Student: A tryptophan on one strand of the target stands out at this site, among tyrosines and other bulky side chains. The target is a bacterial protein containing a LAGLIDADG homing endonuclease domain: MQINKYLSWTYYMVDDVELDPLKVGKWMLFFNFNDQRTFFDKICEDVVIKKILQQTKCSSRPNPQGQGVAIFYLHIDDKHTHKKIIKYFIENNLIKKTKAGKFYNLSFKLDDQTRAGEYGDDFKAQLKLEEIINLSTGEFLI

The starting design is a helical minibinder of 65 residues: QRNREFKNIKEMADEIDRLLAQLIPVFEARGKTEDDFFDKVYDLLVYSSERTQVEELDALLEAMQ

Modelled complex:
Amino acid sequence: MQINKYLSWTYYMVDDVELDPLKVGKWMLFFNFNDQRTFFDKICEDVVIKKILQQTKCSSRPNPQGQGVAIFYLHIDDKHTHKKIIKYFIENNLIKKTKAGKFYNLSFKLDDQTRAGEYGDDFKAQLKLEEIINLSTGEFLI
Amino acid sequence: QRNREFKNIKEMADEIDRLLAQLIPVFEARGKTEDDFFDKVYDLLVYSSERTQVEELDALLEAMQ
């Protein structure tokens, strides 16, 4: 496992990352930098140590609102790995809930969304948490 | 040469960090702070792919030199 500390990010990655730029995207978990950065940094490392994901990164500095972000990379079409990482998030209470008690409907961001639009079709490569779990119960749909 | 091919995300991350390190003193020479610079590029760094970050930071550096 490699750890690369940069000005904006700390990257955690396996030695031989095999992520296709056309398929890779990310789940993003935002947090309070001053209170939670050490915790989310350890989460990003743990996910790679456990071989759930090949690569993660965590903010090295806050934004103007004092937020950090933990980023979890995988292929948009890798249903097995989506199930594994979302299970990890649920088990570790990492997904915020609405006032109604539902899981927040996280969005998976495809890295090459701008280029996907360049194809000229109405291609939209999007994935939301509600496609993976029932937001009210946490039961997996895949 | 801004159409440089990158083999993996690590190579792009290395280049992003190099570009950030070059841009900070350029901003500071114009009376801005390091925090002003990172505030300007925050959305790029968080929401864009590493490839887009390389392209946009490189263009920003060229525009400011």

Tutor: That is the target's Trp9, which meets the binder's Val46. Every structure and binding outcome here is computed from modelled interfaces, not measured. Each design mutates the best binder so far, which we call the reference.

Student: What's the verdict on I24L with D39N?

Tutor: Neutral, with predicted binding unchanged. In helix 1, Ile24 only grazes the target's Leu7, and leucine makes no lasting contact. In helix 2, Asn39 rests against the target's Pro64 as aspartate does, so that contact seems not to need a charge. The start remains the reference.

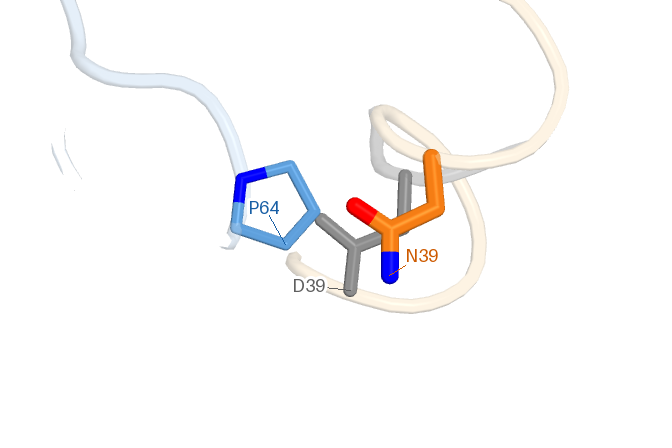
D39N beside the target's Pro64, with the old side chain gray, the new one orange and target residues blue. Only one of the repeated predictions is pictured each time, with dashes for its possible hydrogen bonds; the text goes by what most predictions agree on, which may be fewer bonds.

Student: Does D14E bind more tightly or more loosely than the reference?

Tutor: Neither; it is predicted to bind about as well. Asp14 in helix 1 hydrogen-bonds to the target's Tyr6, while the longer glutamate lies against it instead, apparently an even trade. Asp14 stays.

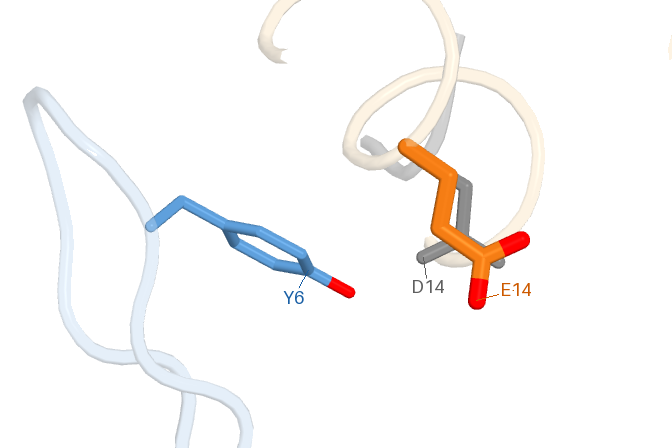
D14E with the target's Tyr6.

Student: Would you keep D17A or drop it?

Tutor: Drop it; predicted binding suffers badly. Asp17 in helix 1 nestles against the target's Tyr6 and Leu7 and hydrogen-bonds to the Leu7 backbone. Alanine retains only the Tyr6 contact, which suggests that the short polar side chain anchors this helix.

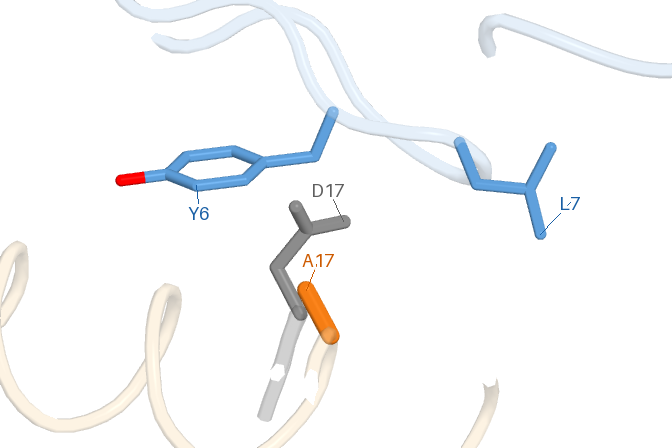
D17A with the target's Tyr6 and Leu7.

Student: Say whether F37L raises binding.

Tutor: It does in the prediction, and this becomes the reference. Neither side chain at this helix 2 position keeps contact with the target. Elsewhere, the binder's Glu34 gains packing against the target's Arg61, while its Tyr42 loses a hydrogen bond to Asn63 and its Tyr47 leaves Phe30. These shifts don't clearly explain the gain.

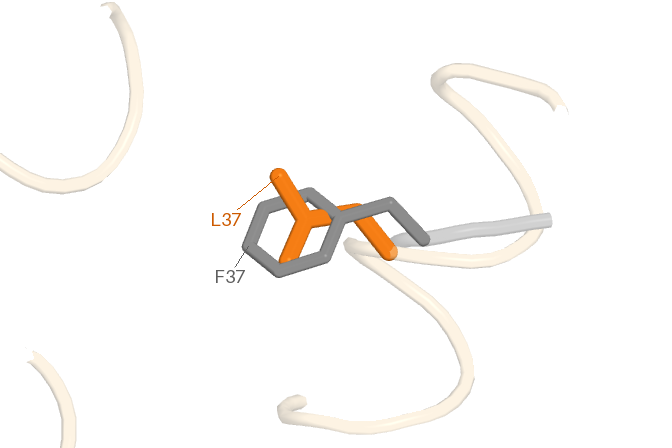
F37L, with no target residue close enough to be drawn.

Student: Does I9T with D39A leave binding unchanged?

Tutor: No, predicted binding goes up, and both mutations join Leu37 in the reference. In helix 1, Thr9 keeps isoleucine's contacts with the target's Met13 and Gln55 and adds a hydrogen bond to Gln55. Ala39 still sits against the target's Pro64, a reasonable partner for a methyl group. Since they arrive together, neither earns the credit alone.

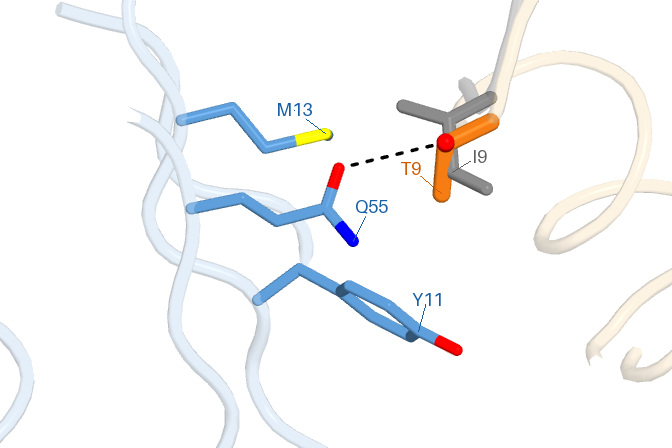
I9T with the target's Tyr11, Met13 and Gln55.

Student: What's the verdict on D17W?

Tutor: Strongly unfavourable, with far weaker predicted binding, so Asp17 stays. The binder has no reliable modelled placement, leaving no new contacts to read. Tryptophan may be too bulky here and, like alanine, probably cannot replace aspartate's bond to the target's Leu7 backbone.

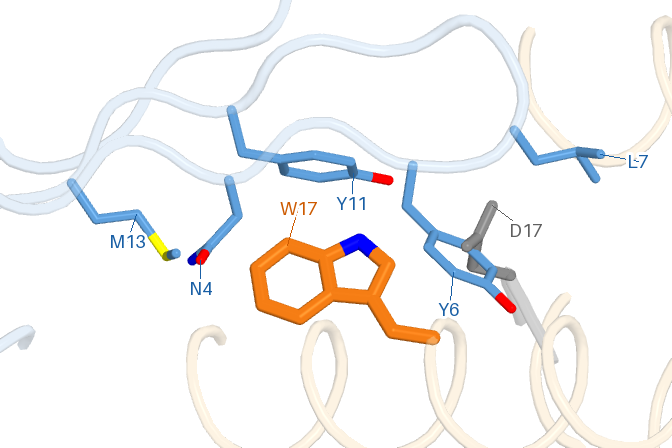
D17W with the target's Asn4, Tyr6, Leu7, Tyr11 and Met13.

Student: Is binding tighter or looser with Y42A and Q53R?

Tutor: Much looser than the reference, as predicted here, so both go. Tyr42 in helix 2 leans on the target's Asn63, whereas alanine merely brushes Pro64. In helix 3, Gln53 skims the target's Trp9 and Lys57, and arginine brings a positive charge near that lysine. Lost packing, repulsion or both could be responsible.

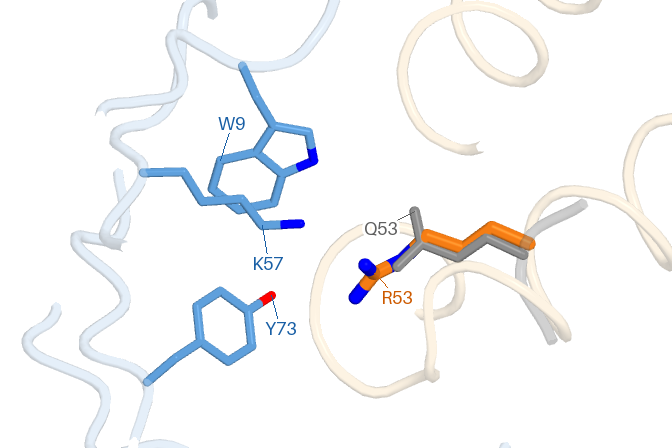
Q53R with the target's Trp9, Lys57 and Tyr73.

Student: Would you keep or drop A39S with S48N?

Tutor: Either way; predicted binding doesn't shift, so the reference stands. Serine at 39 has less contact with the target's Pro64 than alanine does. Position 48, in the loop after helix 2, only grazes the target's Lys26 as either serine or asparagine. Both positions look tolerant of small polar residues.

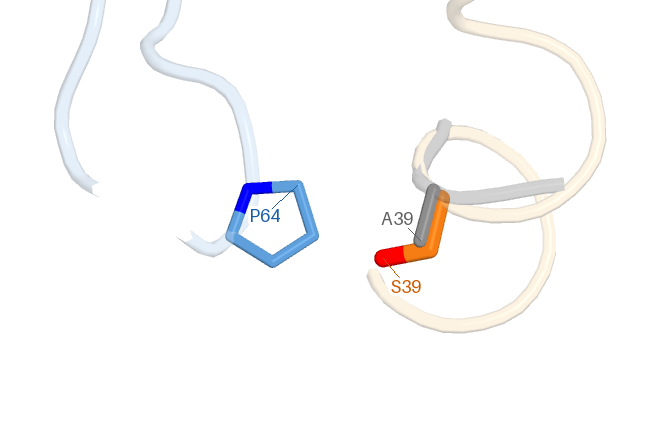
A39S with the target's Pro64.

Student: Say whether D35E with Y47F raises binding.

Tutor: It doesn't; predicted binding is flat, and neither is carried forward. Both lie in helix 2. Glu35 gives up aspartate's salt bridge to the target's Arg61, while Phe47 covers the target's Met28 and Phe30 just as tyrosine does. The bridge and the hydroxyl both seem dispensable.

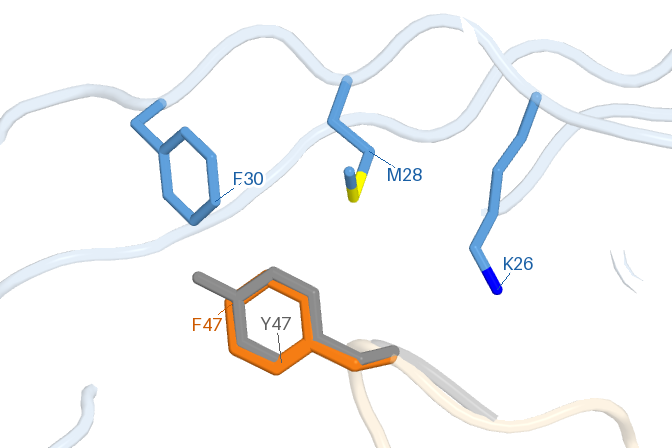
Y47F with the target's Lys26, Met28 and Phe30.

Student: Does E50D leave binding unchanged?

Tutor: No, predicted binding goes down, so Glu50 stays. From helix 3, it hydrogen-bonds to the target's Tyr11 and Tyr73 and forms a salt bridge with Lys57, despite the like charge of Asp111 nearby. Aspartate, one carbon shorter, only just reaches Tyr11 and Lys57. The charge is the same, so length probably matters.

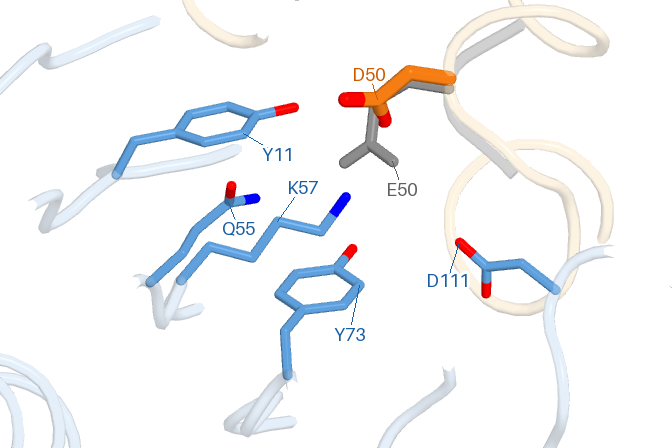
E50D with the target's Tyr11, Gln55, Lys57, Tyr73 and Asp111.

Student: What's the verdict on Y42F?

Tutor: Neutral; expected binding is much the same, and we keep Tyr42. Phenylalanine preserves the contact with the target's Asn63 and adds Phe30, which the binder's Val46 no longer touches. The ring appears to be enough without its hydroxyl.

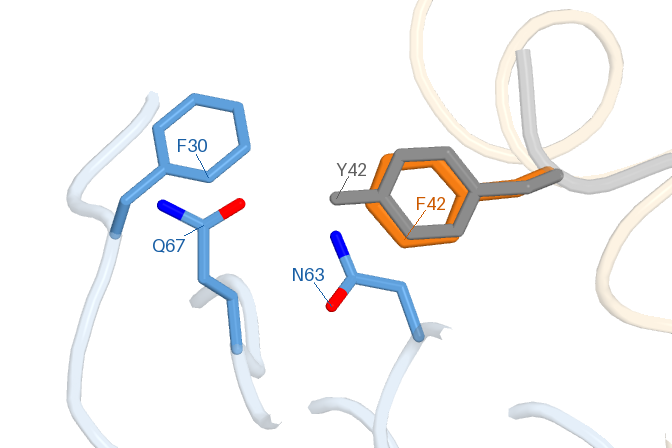
Y42F with the target's Phe30, Asn63 and Gln67.

Student: Would Y47H with E50N bind more tightly or more loosely?

Tutor: More loosely in the model, so the reference holds. His47 keeps the target's Met28 but loses Phe30. Asn50, short and uncharged, loses glutamate's bonds to the target's Tyr11, Tyr73 and Lys57, and the binder's Thr9 parts from Gln55. That fits a need for reach at 50, though histidine may share the blame.

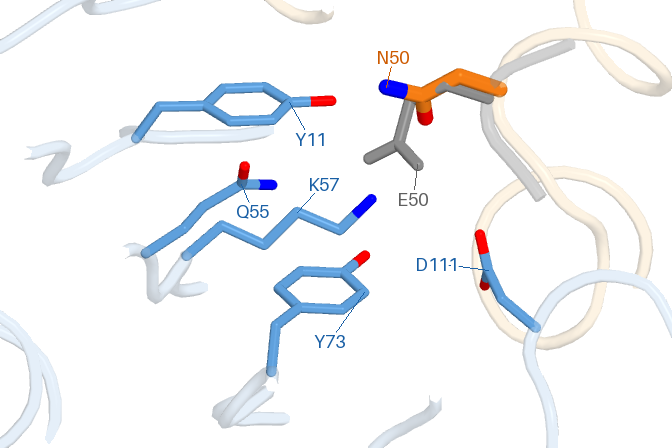
E50N with the target's Tyr11, Gln55, Lys57, Tyr73 and Asp111.

Student: Keep or drop S48D with E50D?

Tutor: Drop it; computed binding suffers. Asp48, like serine, hardly meets the target's Lys26. This time Asp50 holds the salt bridge to the target's Lys57, but both tyrosine hydrogen bonds are missing, and the binder's Thr9 again leaves Gln55. The bridge alone seems insufficient.

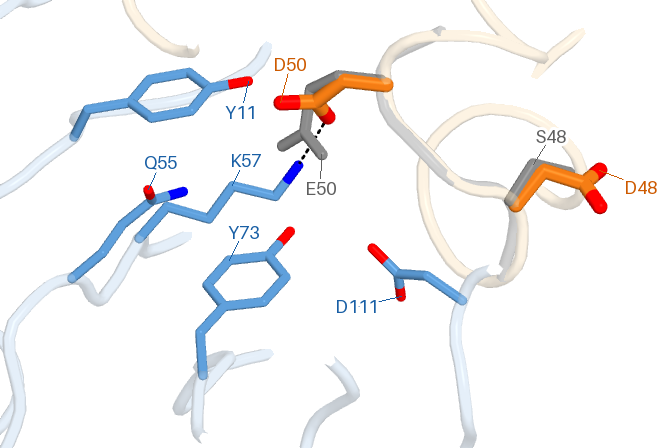
E50D and S48D, with the target's Tyr11, Gln55, Lys57, Tyr73 and Asp111.

Student: Say whether F38D raises binding.

Tutor: It doesn't; it lowers predicted binding sharply, so Phe38 stays. That ring in helix 2 lies against the target's Leu7 and Arg61. Aspartate forms a salt bridge with Arg61 instead, while the binder's Asp35 loses its own bridge and its Asp17 stops packing against Leu7. A charge pair is apparently a poor substitute for a broad nonpolar surface.

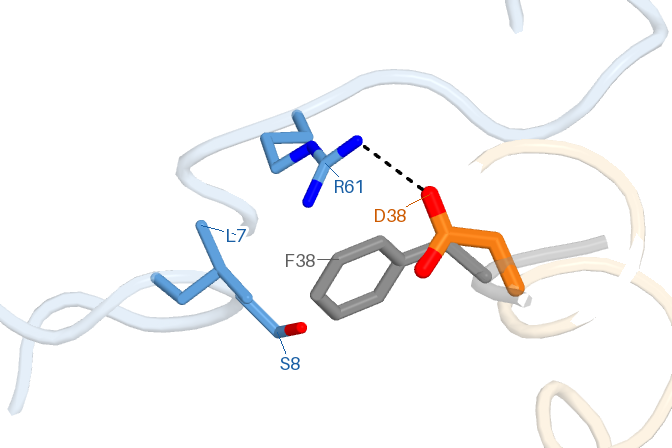
F38D with the target's Leu7, Ser8 and Arg61.

Student: Does L45Y with S49L leave binding unchanged?

Tutor: No, predicted binding falls a long way, and both are discarded. Leu45 in helix 2 lightly touches the target's Ser8, Trp9 and Lys57; tyrosine presses against Ser8 and Trp9 and adds a backbone hydrogen bond with Trp9. In the loop, Ser49 meets the target's Asp111, and leucine also reaches Asp112. The added contacts don't explain the loss, though crowding or a greasy side chain beside two acids might.

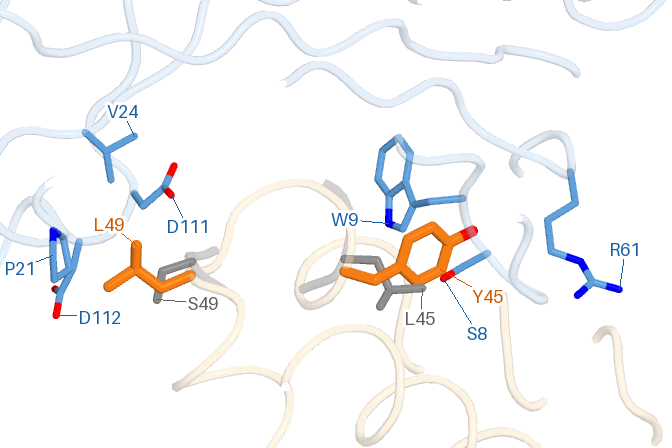
L45Y and S49L with the target's Ser8, Trp9, Pro21, Val24, Arg61, Asp111 and Asp112.

Student: What's the verdict on F38A with L45I?

Tutor: Very unfavourable, with much weaker predicted binding, so neither is kept. The modelled arrangement is too uncertain to give contacts. Alanine removes the ring that covers the target's Leu7 and Arg61, which would fit the F38D result, but isoleucine's different branching near the target's Trp9 could also contribute.

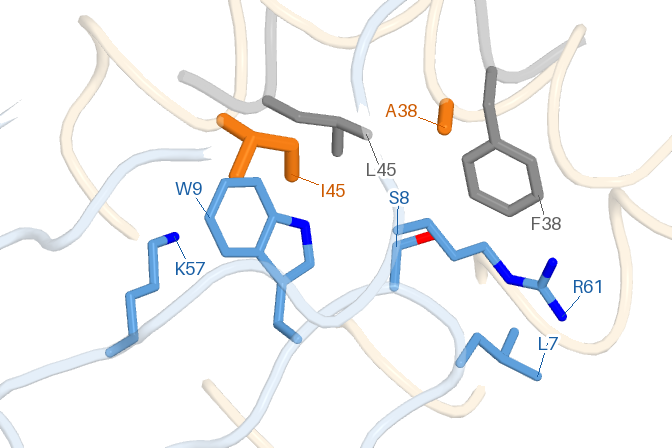
L45I and F38A with the target's Leu7, Ser8, Trp9, Lys57 and Arg61.

Student: Does T9V tighten or loosen binding?

Tutor: Neither; it is expected to bind about as well, and Thr9 stays. Valine has a similar shape and still meets the target's Gln55, but loses the hydrogen bond and the Met13 contact. So that bond is unlikely to explain the earlier gain by itself.

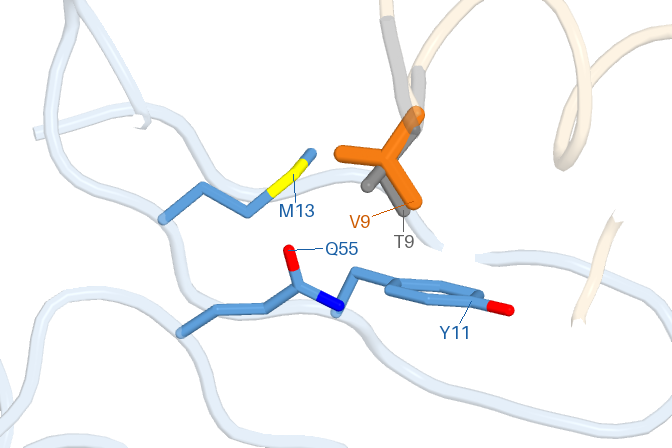
T9V with the target's Tyr11, Met13 and Gln55.

Student: Would you keep E34A or drop it?

Tutor: Either way; modelled binding doesn't move, so Glu34 remains. From helix 2 it lies along the target's Arg61 and forms a salt bridge with it. Alanine loses both interactions at no evident cost, perhaps because the binder's Asp35 still pairs with that arginine.

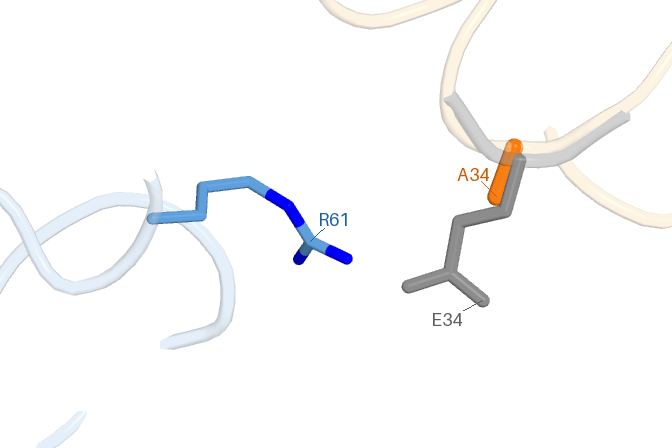
E34A with the target's Arg61.

Student: Which design is best overall?

Tutor: The one carrying I9T, F37L and D39A, predicted to bind far better than the start: QRNREFKNTKEMADEIDRLLAQLIPVFEARGKTEDDLFAKVYDLLVYSSERTQVEELDALLEAMQ

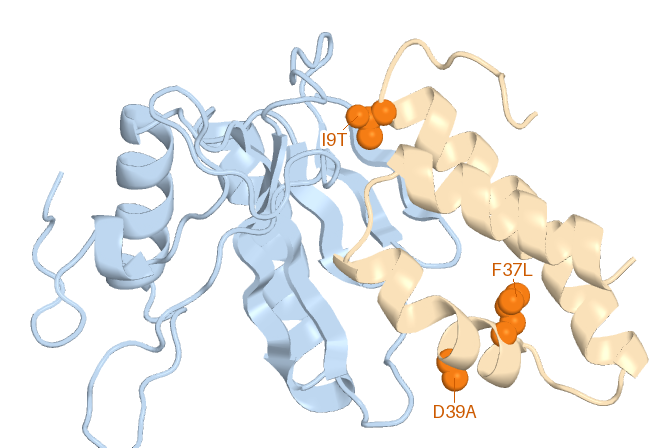
The whole final complex, with the target pale blue, the binder pale orange and side chains that differ from the start as orange spheres.

Student: What does this target want from a binder?

Tutor: The predictions favor three anchors: aspartate at 17 for the backbone of the target's Leu7, phenylalanine at 38 against Leu7 and Arg61, and glutamate at 50, long enough to reach Tyr11, Tyr73 and Lys57. Around them, tyrosine or phenylalanine serves at 42, by the target's Asn63, and at 47, over Met28 and Phe30. Val46 meets the target's Trp9, Phe30 and Val69 but is never varied.

They also favor leucine at 37, for unclear reasons, and threonine or valine at 9 alongside alanine at 39. Positions 14 and 48 allow some latitude, and either salt bridge to the target's Arg61 seems expendable while the other remains.

They argue against replacing Asp17 with alanine or tryptophan, removing the ring at 38, or shortening Glu50. On evidence from paired mutations only, they also discourage alanine at 42 with arginine at 53, and bulkier side chains at 45 and 49 together.